The target is the Activator of Hsp90 ATPase homologue 1/2-like C-terminal domain-containing protein from bacteria.

Target sequence: MSPQAIKVETIIAAPIEKVWQAYTTPEDIVQWNAASDDWHTPSATVDLREGGIFSSRMEAKDGSMGFDFAGTYTRIETNRLIEYEFGGRHARIEFTPATEGVRVRVTFDPEAENSIEMQRGGWQAILDNFKHHVEANTAG

Starting minibinder: MEKIYTLEDVKELYKKIEELVENSGLDDPKPNKNIGIFLFMMDPFFDWVKENGSLSKEERKRSYEHLERKYKKYEKIIEKWKKKKQ

Folding the sequences together gives this model.
Amino acid sequence: MSPQAIKVETIIAAPIEKVWQAYTTPEDIVQWNAASDDWHTPSATVDLREGGIFSSRMEAKDGSMGFDFAGTYTRIETNRLIEYEFGGRHARIEFTPATEGVRVRVTFDPEAENSIEMQRGGWQAILDNFKHHVEANTAG
Amino acid sequence: MEKIYTLEDVKELYKKIEELVENSGLDDPKPNKNIGIFLFMMDPFFDWVKENGSLSKEERKRSYEHLERKYKKYEKIIEKWKKKKQ
Repeated sequence: MSPQAIKVETIIAAPIEKVWQAYTTPEDIVQWNAASDDWHTPSATVDLREGGIFSSRMEAKDGSMGFDFAGTYTRIETNRLIEYEFGGRHARIEFTPATEGVRVRVTFDPEAENSIEMQRGGWQAILDNFKHHVEANTAG
Repeated sequence: MEKIYTLEDVKELYKKIEELVENSGLDDPKPNKNIGIFLFMMDPFFDWVKENGSLSKEERKRSYEHLERKYKKYEKIIEKWKKKKQ
């Protein structure tokens, strides 16, 4: 993990098992994994094990652009920790109990081309969308 | 006559959008955040194109036209914001 790693976090009002399931299940990932309304993730795959590969197809909704976001899991501790590598960079996702639910903290290595604030904003927007997804589906 | 766009044409238009935003002086949190997310998504898109293939003639056209719409949209946002400052 780089000393310049960027952190984003949120608190999700849901049981930790539901938060974990929604983060790791392709049928959930395709619903929450977008930074803005202009984008969506039409498909995702997850092999949730150390050395397993995940991949999400991310596309602009008008069909003009798309790419695969993919990586390899390097550490998995169920309901507590996920680590993975992607494009020579590392990410860490921590799930910890909090008074109001579950604190989800994402720490990731920055890329060189975008500003730190732009990268923080993009990752935080996806995490906020994840929070909304989990809370909306847990209330039922 | 159908206009033909190269991948370099697409990249050049994207660079013009970056310059438009950088030179704007835009400090309204909401439109600045939305424009920032668009720019954030374009880097992995171009990285993917570089690593995994090229764009077809139709994909280059669609991408260029999409970027033209974004340029015009951001131009209008910036002008409207400047008008409110007056």

Every structure and outcome here reflects a computed view of the interface rather than a laboratory measurement.

The first variant changed L to E at position 39 and S to D at position 63, and was expected to bind more weakly than the starting design, which remained the baseline. The binder's L39 had rested against target M118, while S63 had hydrogen-bonded to the backbone of target S64. The variant could not be placed reliably on the target. Putting a charge beside a greasy methionine may have hurt, but either mutation could have been responsible.

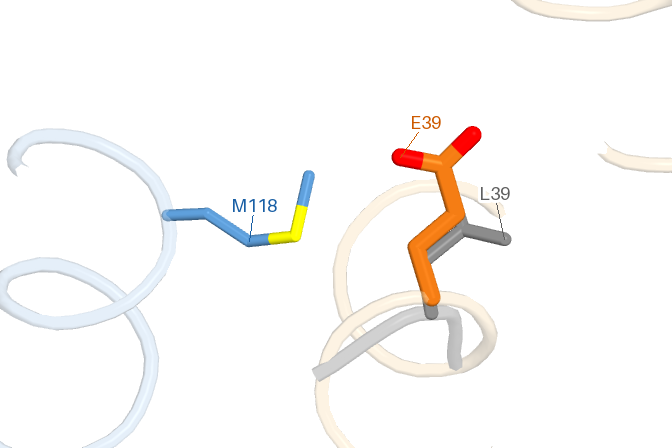
L to E at position 39 near target M118, with the variant laid onto the earlier pose, the old side chain gray, the new one orange and the target residue blue. Each close-up shows one of several predicted models, with close polar atoms joined by dashes; the text follows the consensus of the predictions, so the two can differ.

Changing W to L at position 48 and H to Q at position 66 appeared to impair binding in the model. W48 had lain against target F67 and D68, and H66 had touched target S64 and M65 while hydrogen-bonding to D62. No dependable pose emerged, so it is only an inference that the smaller replacements covered these surfaces less well.

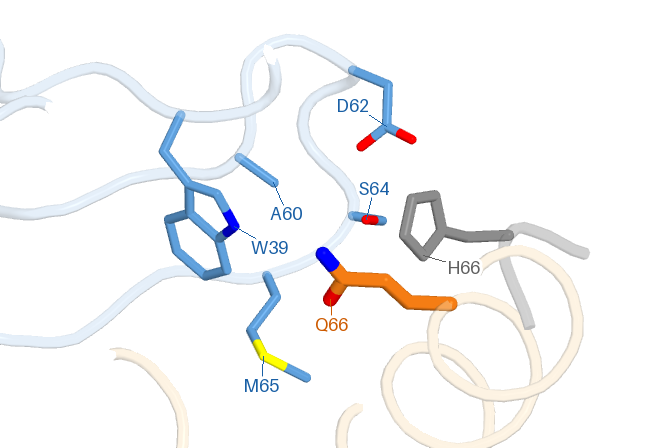
H to Q at position 66, with target W39, D62, S64 and M65.

A binder with G to E at position 36 and F to L at position 45 was predicted to bind less avidly than the baseline. G36 had just grazed target M118, and F45 had covered target M65 and G66. Again the binding geometry was uncertain, leaving both the added glutamate and the missing ring as suspects.

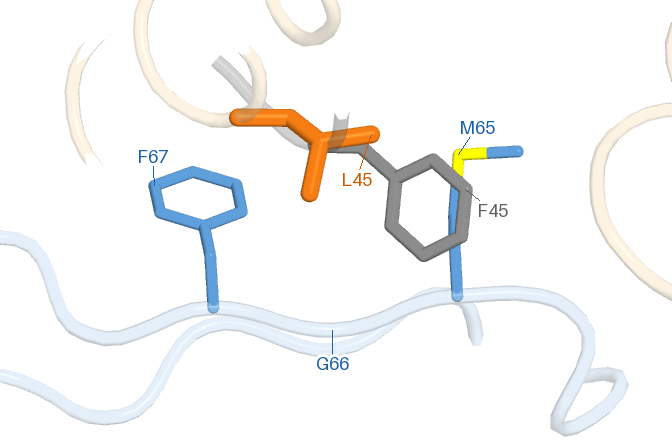
F to L at position 45, with target M65, G66 and F67.

The model suggested that F to W at position 40 left affinity about where it was. The larger ring kept the contacts with target Q119, G122 and W123 and also reached M118 and I126. Touching more of the target brought no clear benefit, and F40 stayed.

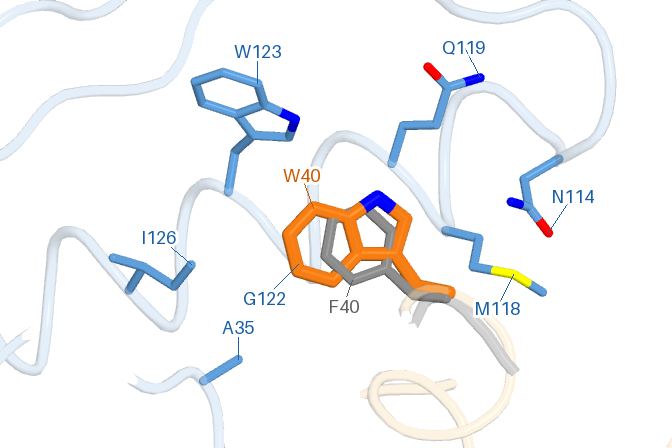
F to W at position 40, among target M118, Q119, G122, W123 and I126.

For P to L at position 44, the computed result was much tighter binding. Proline had touched target F67, whereas leucine reached both F67 and F69. The pose also shifted, bringing binder E18 and V21 against target M118 and giving E18 a hydrogen bond to the backbone of target S115. Leucine probably suited the aromatic patch, and it may also have steadied the binder's second helix, since proline cannot donate a backbone hydrogen bond. This variant became the baseline.

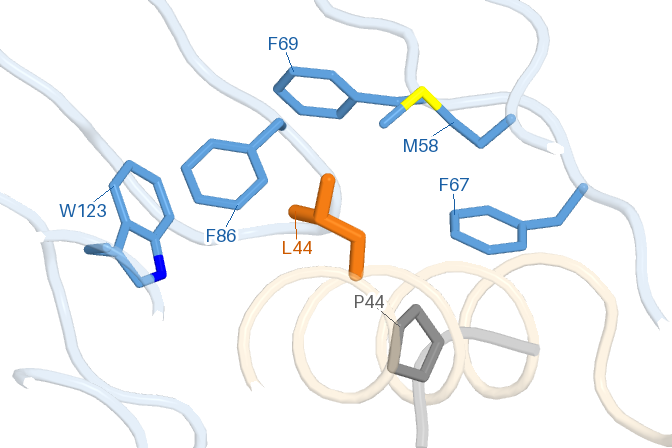
P to L at position 44, with target M58, F67, F69 and F86.

The variant with L to K at position 39 and E to D at position 51 was expected to bind far more weakly than the new baseline. K39 still touched target M118 and added N114, but binder E18 and V21 lost their hold on M118. D51 gave up the faint contact that E51 had made with target G87. Both charged replacements for L39 had now fared poorly, suggesting a need for a nonpolar side chain, although neither was tested alone.

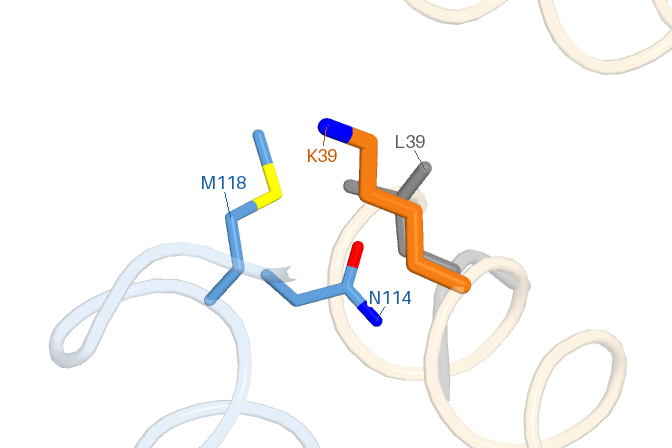
L to K at position 39 near target N114 and M118, with the old binder laid onto the new pose.

Modeled together, L to F at position 44 and K to R at position 50 appeared to weaken binding. F44 added target F86 and W123 to leucine's contacts, and R50 preserved the salt bridge to target E111. Elsewhere, binder E18 lost its hydrogen bond to target S115, and binder I37 left target A125. The bulkier ring may have disturbed the wider fit, though its effect could not be separated from the arginine's.

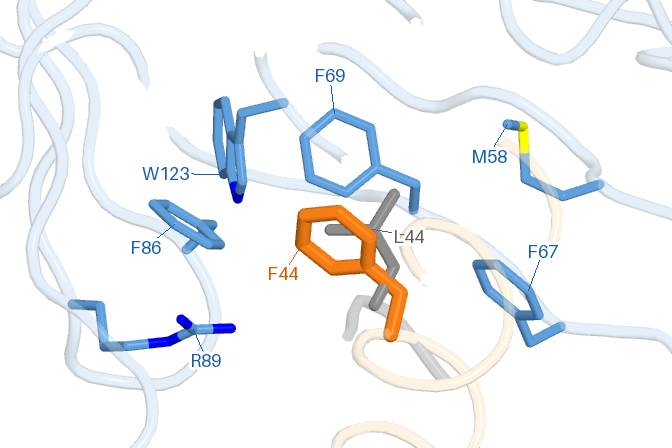
L to F at position 44, with target F67, F69, F86 and W123.

With K to N at position 33, the binder was predicted to bind about as avidly as the baseline. K33 had hydrogen-bonded to target N129, while N33 only brushed target A125. That bond apparently contributed little, and the mutation was not kept.

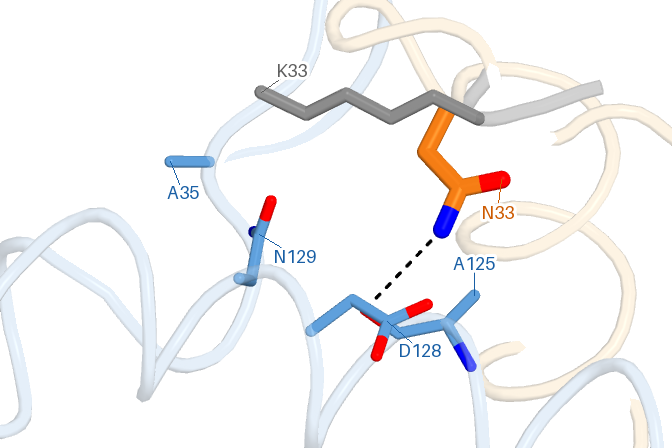
K to N at position 33, near target A125, D128 and N129.

According to the model, V to D at position 21 left affinity far lower than before. Valine, on the first helix, had sat against target M118, but aspartate found no stable partner. The hydrogen bond from binder D43 to target W123 and the salt bridge from binder K50 to target E111 also disappeared. As a single mutation, this gave cleaner evidence that nonpolar contact with M118 mattered.

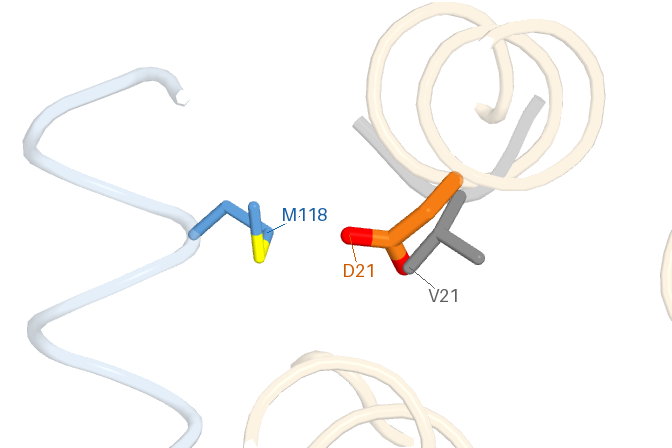
V to D at position 21, with target M118.

Weaker binding was expected for the variant combining I to L at position 37 with D to T at position 47. I37 had touched target A34, S36, A125 and I126; leucine lost A34 and I126 and picked up A35. T47 gave up a salt bridge to target R89 and made no lasting contact in return. Binder E18 and E22 also came away from target M118, so the cost may have spread beyond the mutated sites.

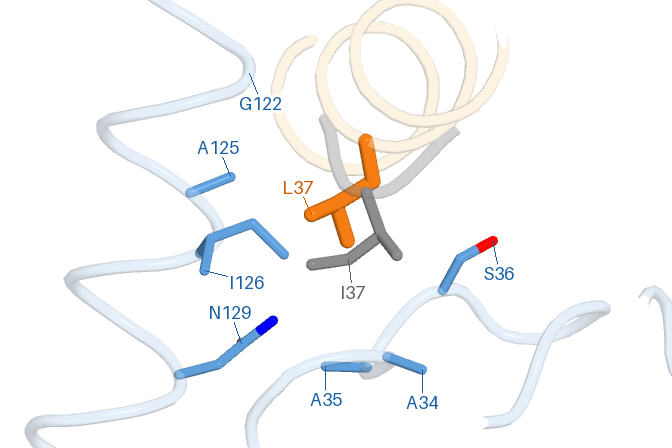
I to L at position 37, among target A34, A35, S36, A125 and I126.

Next came M to T at position 41 together with D to T at position 47, which appeared to enhance modeled binding. T41 kept methionine's contacts with target W39 and M58 and traded A34 for F67. This time T47 lay against target G87 and hydrogen-bonded to R89 in place of the salt bridge. Its behavior thus seemed to depend on the accompanying mutation, and neither threonine could take the credit alone. Both entered the baseline.

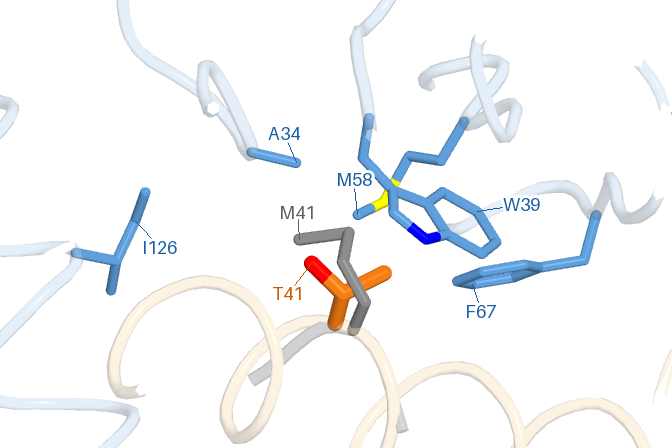
M to T at position 41, with target A34, W39, M58 and F67.

The binder with G to I at position 36 was predicted to bind less avidly than this baseline. Glycine had skimmed target G121, G122 and A125. Isoleucine pressed against G121, while its binder neighbor I37 lost target A35, A125 and N129. A side chain here probably kept the two helices from settling together, which would also fit the earlier variant containing E36.

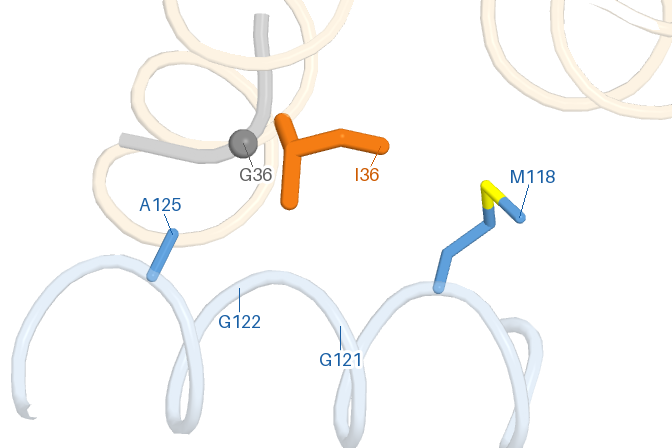
G to I at position 36, facing target G121, G122 and A125.

The model suggested that K to L at position 33 plus K to M at position 70 raised affinity. K33 had by now only grazed target A125 and N129, whereas leucine settled onto A125. M70 still touched target D38, without lysine's salt bridge. Binder I37 also regained target I126, and binder H66 gained a hydrogen bond to target D62. Better nonpolar packing may have outweighed the lost charge pairing, though the two mutations were not tested separately. Both were carried forward.

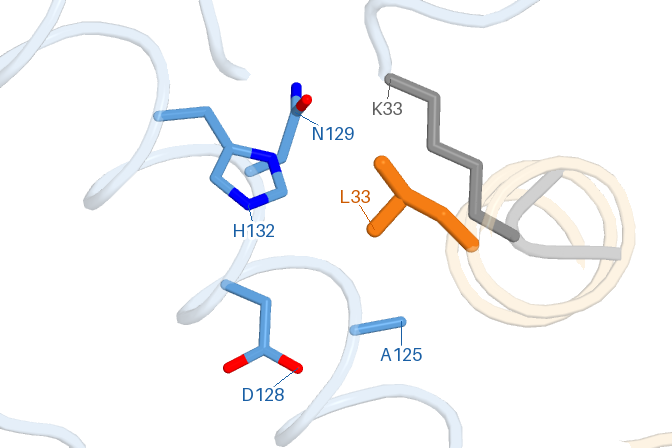
K to L at position 33, near target A125, D128, N129 and H132.

The variant with N to D at position 34 was expected to bind about as tightly as the baseline. Both side chains touched target D37 and hydrogen-bonded to its backbone. Aspartate placed a negative charge near target D37 and D38, perhaps offset by a new salt bridge from binder K73 to D37. N34 stayed.

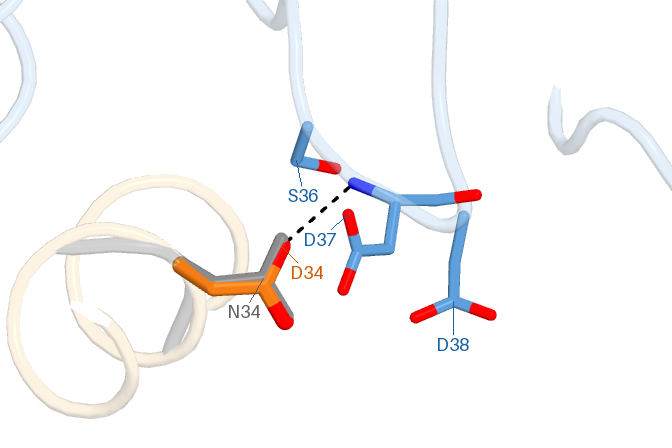
N to D at position 34, beside target S36, D37 and D38.

When S to A at position 63 was modeled, binding appeared essentially unaffected. Either residue rested on target M65, suggesting that the serine hydroxyl was dispensable in this pose. The baseline was unchanged.

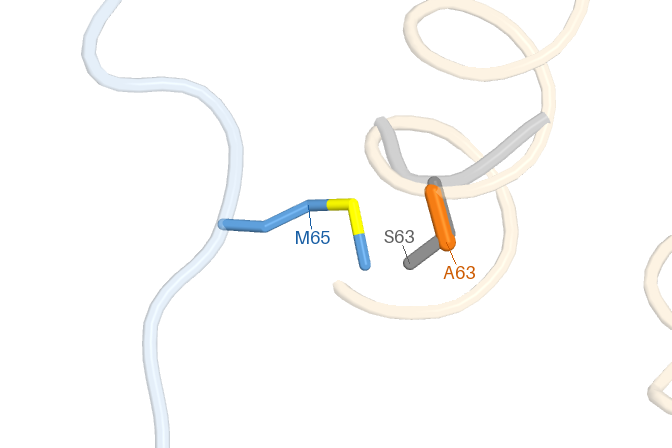
S to A at position 63, with target M65.

A binder carrying R to L at position 62 and R to G at position 69 was predicted to bind about as avidly as the baseline. L62 kept the contact with target S64, while G69 lost the salt bridge to target D62. That charge pair seemed to matter little, and neither mutation was adopted.

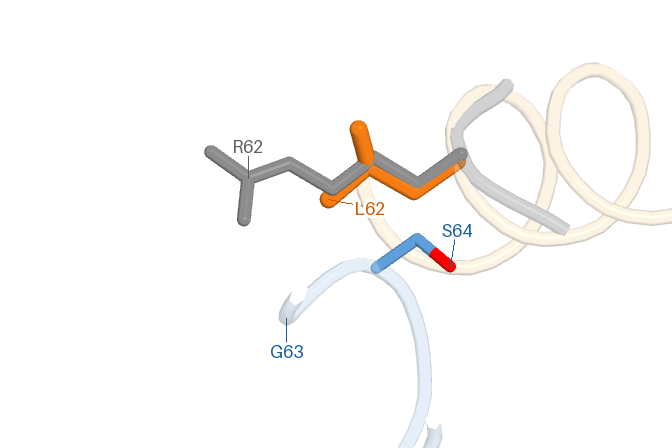
R to L at position 62, beside target G63 and S64.

The best design overall therefore carried five mutations: K to L at position 33, M to T at position 41, P to L at position 44, D to T at position 47 and K to M at position 70. Its interface was modeled with confidence, and it was predicted to bind far more tightly than the start.

Final sequence: MEKIYTLEDVKELYKKIEELVENSGLDDPKPNLNIGIFLFTMDLFFTWVKENGSLSKEERKRSYEHLERMYKKYEKIIEKWKKKKQ

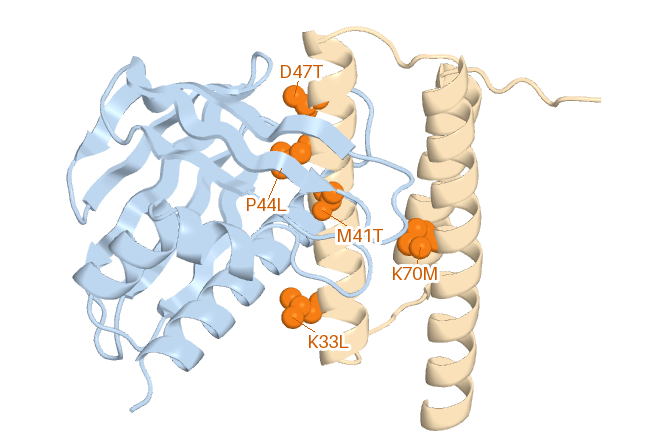
The final complex, with the target pale blue, the binder pale orange and the side chains that differ from the start as orange spheres.

The predictions favor a binder that meets this target with a largely nonpolar second helix. The clearest preference is for leucine at position 44, against target M58, F67, F69 and F86. Proline was much poorer there, and a variant containing phenylalanine also fell short. Binder V21 and L39 are best kept nonpolar beside target M118, and position 36 is best left as glycine, with I37 next to it reaching target A125 and I126. Position 40 accepts either F or W against target G122 and W123.

Around that core, the predictions favor two pairs, each supported only as a pair. One is binder T41 against target W39, M58 and F67 with T47 hydrogen-bonding to target R89. The other is binder L33 on target A125 with M70 on target D38. The rings of binder F45, W48 and H66 seem worth keeping over target M65 and F67, though that evidence also came from double mutations. Positions 34, 62, 63 and 69 tolerated changes in the final pose. The main things to avoid are charge at positions 21 and 39, bulk at position 36, and the assumption that an extra contact or salt bridge must mean tighter predicted binding.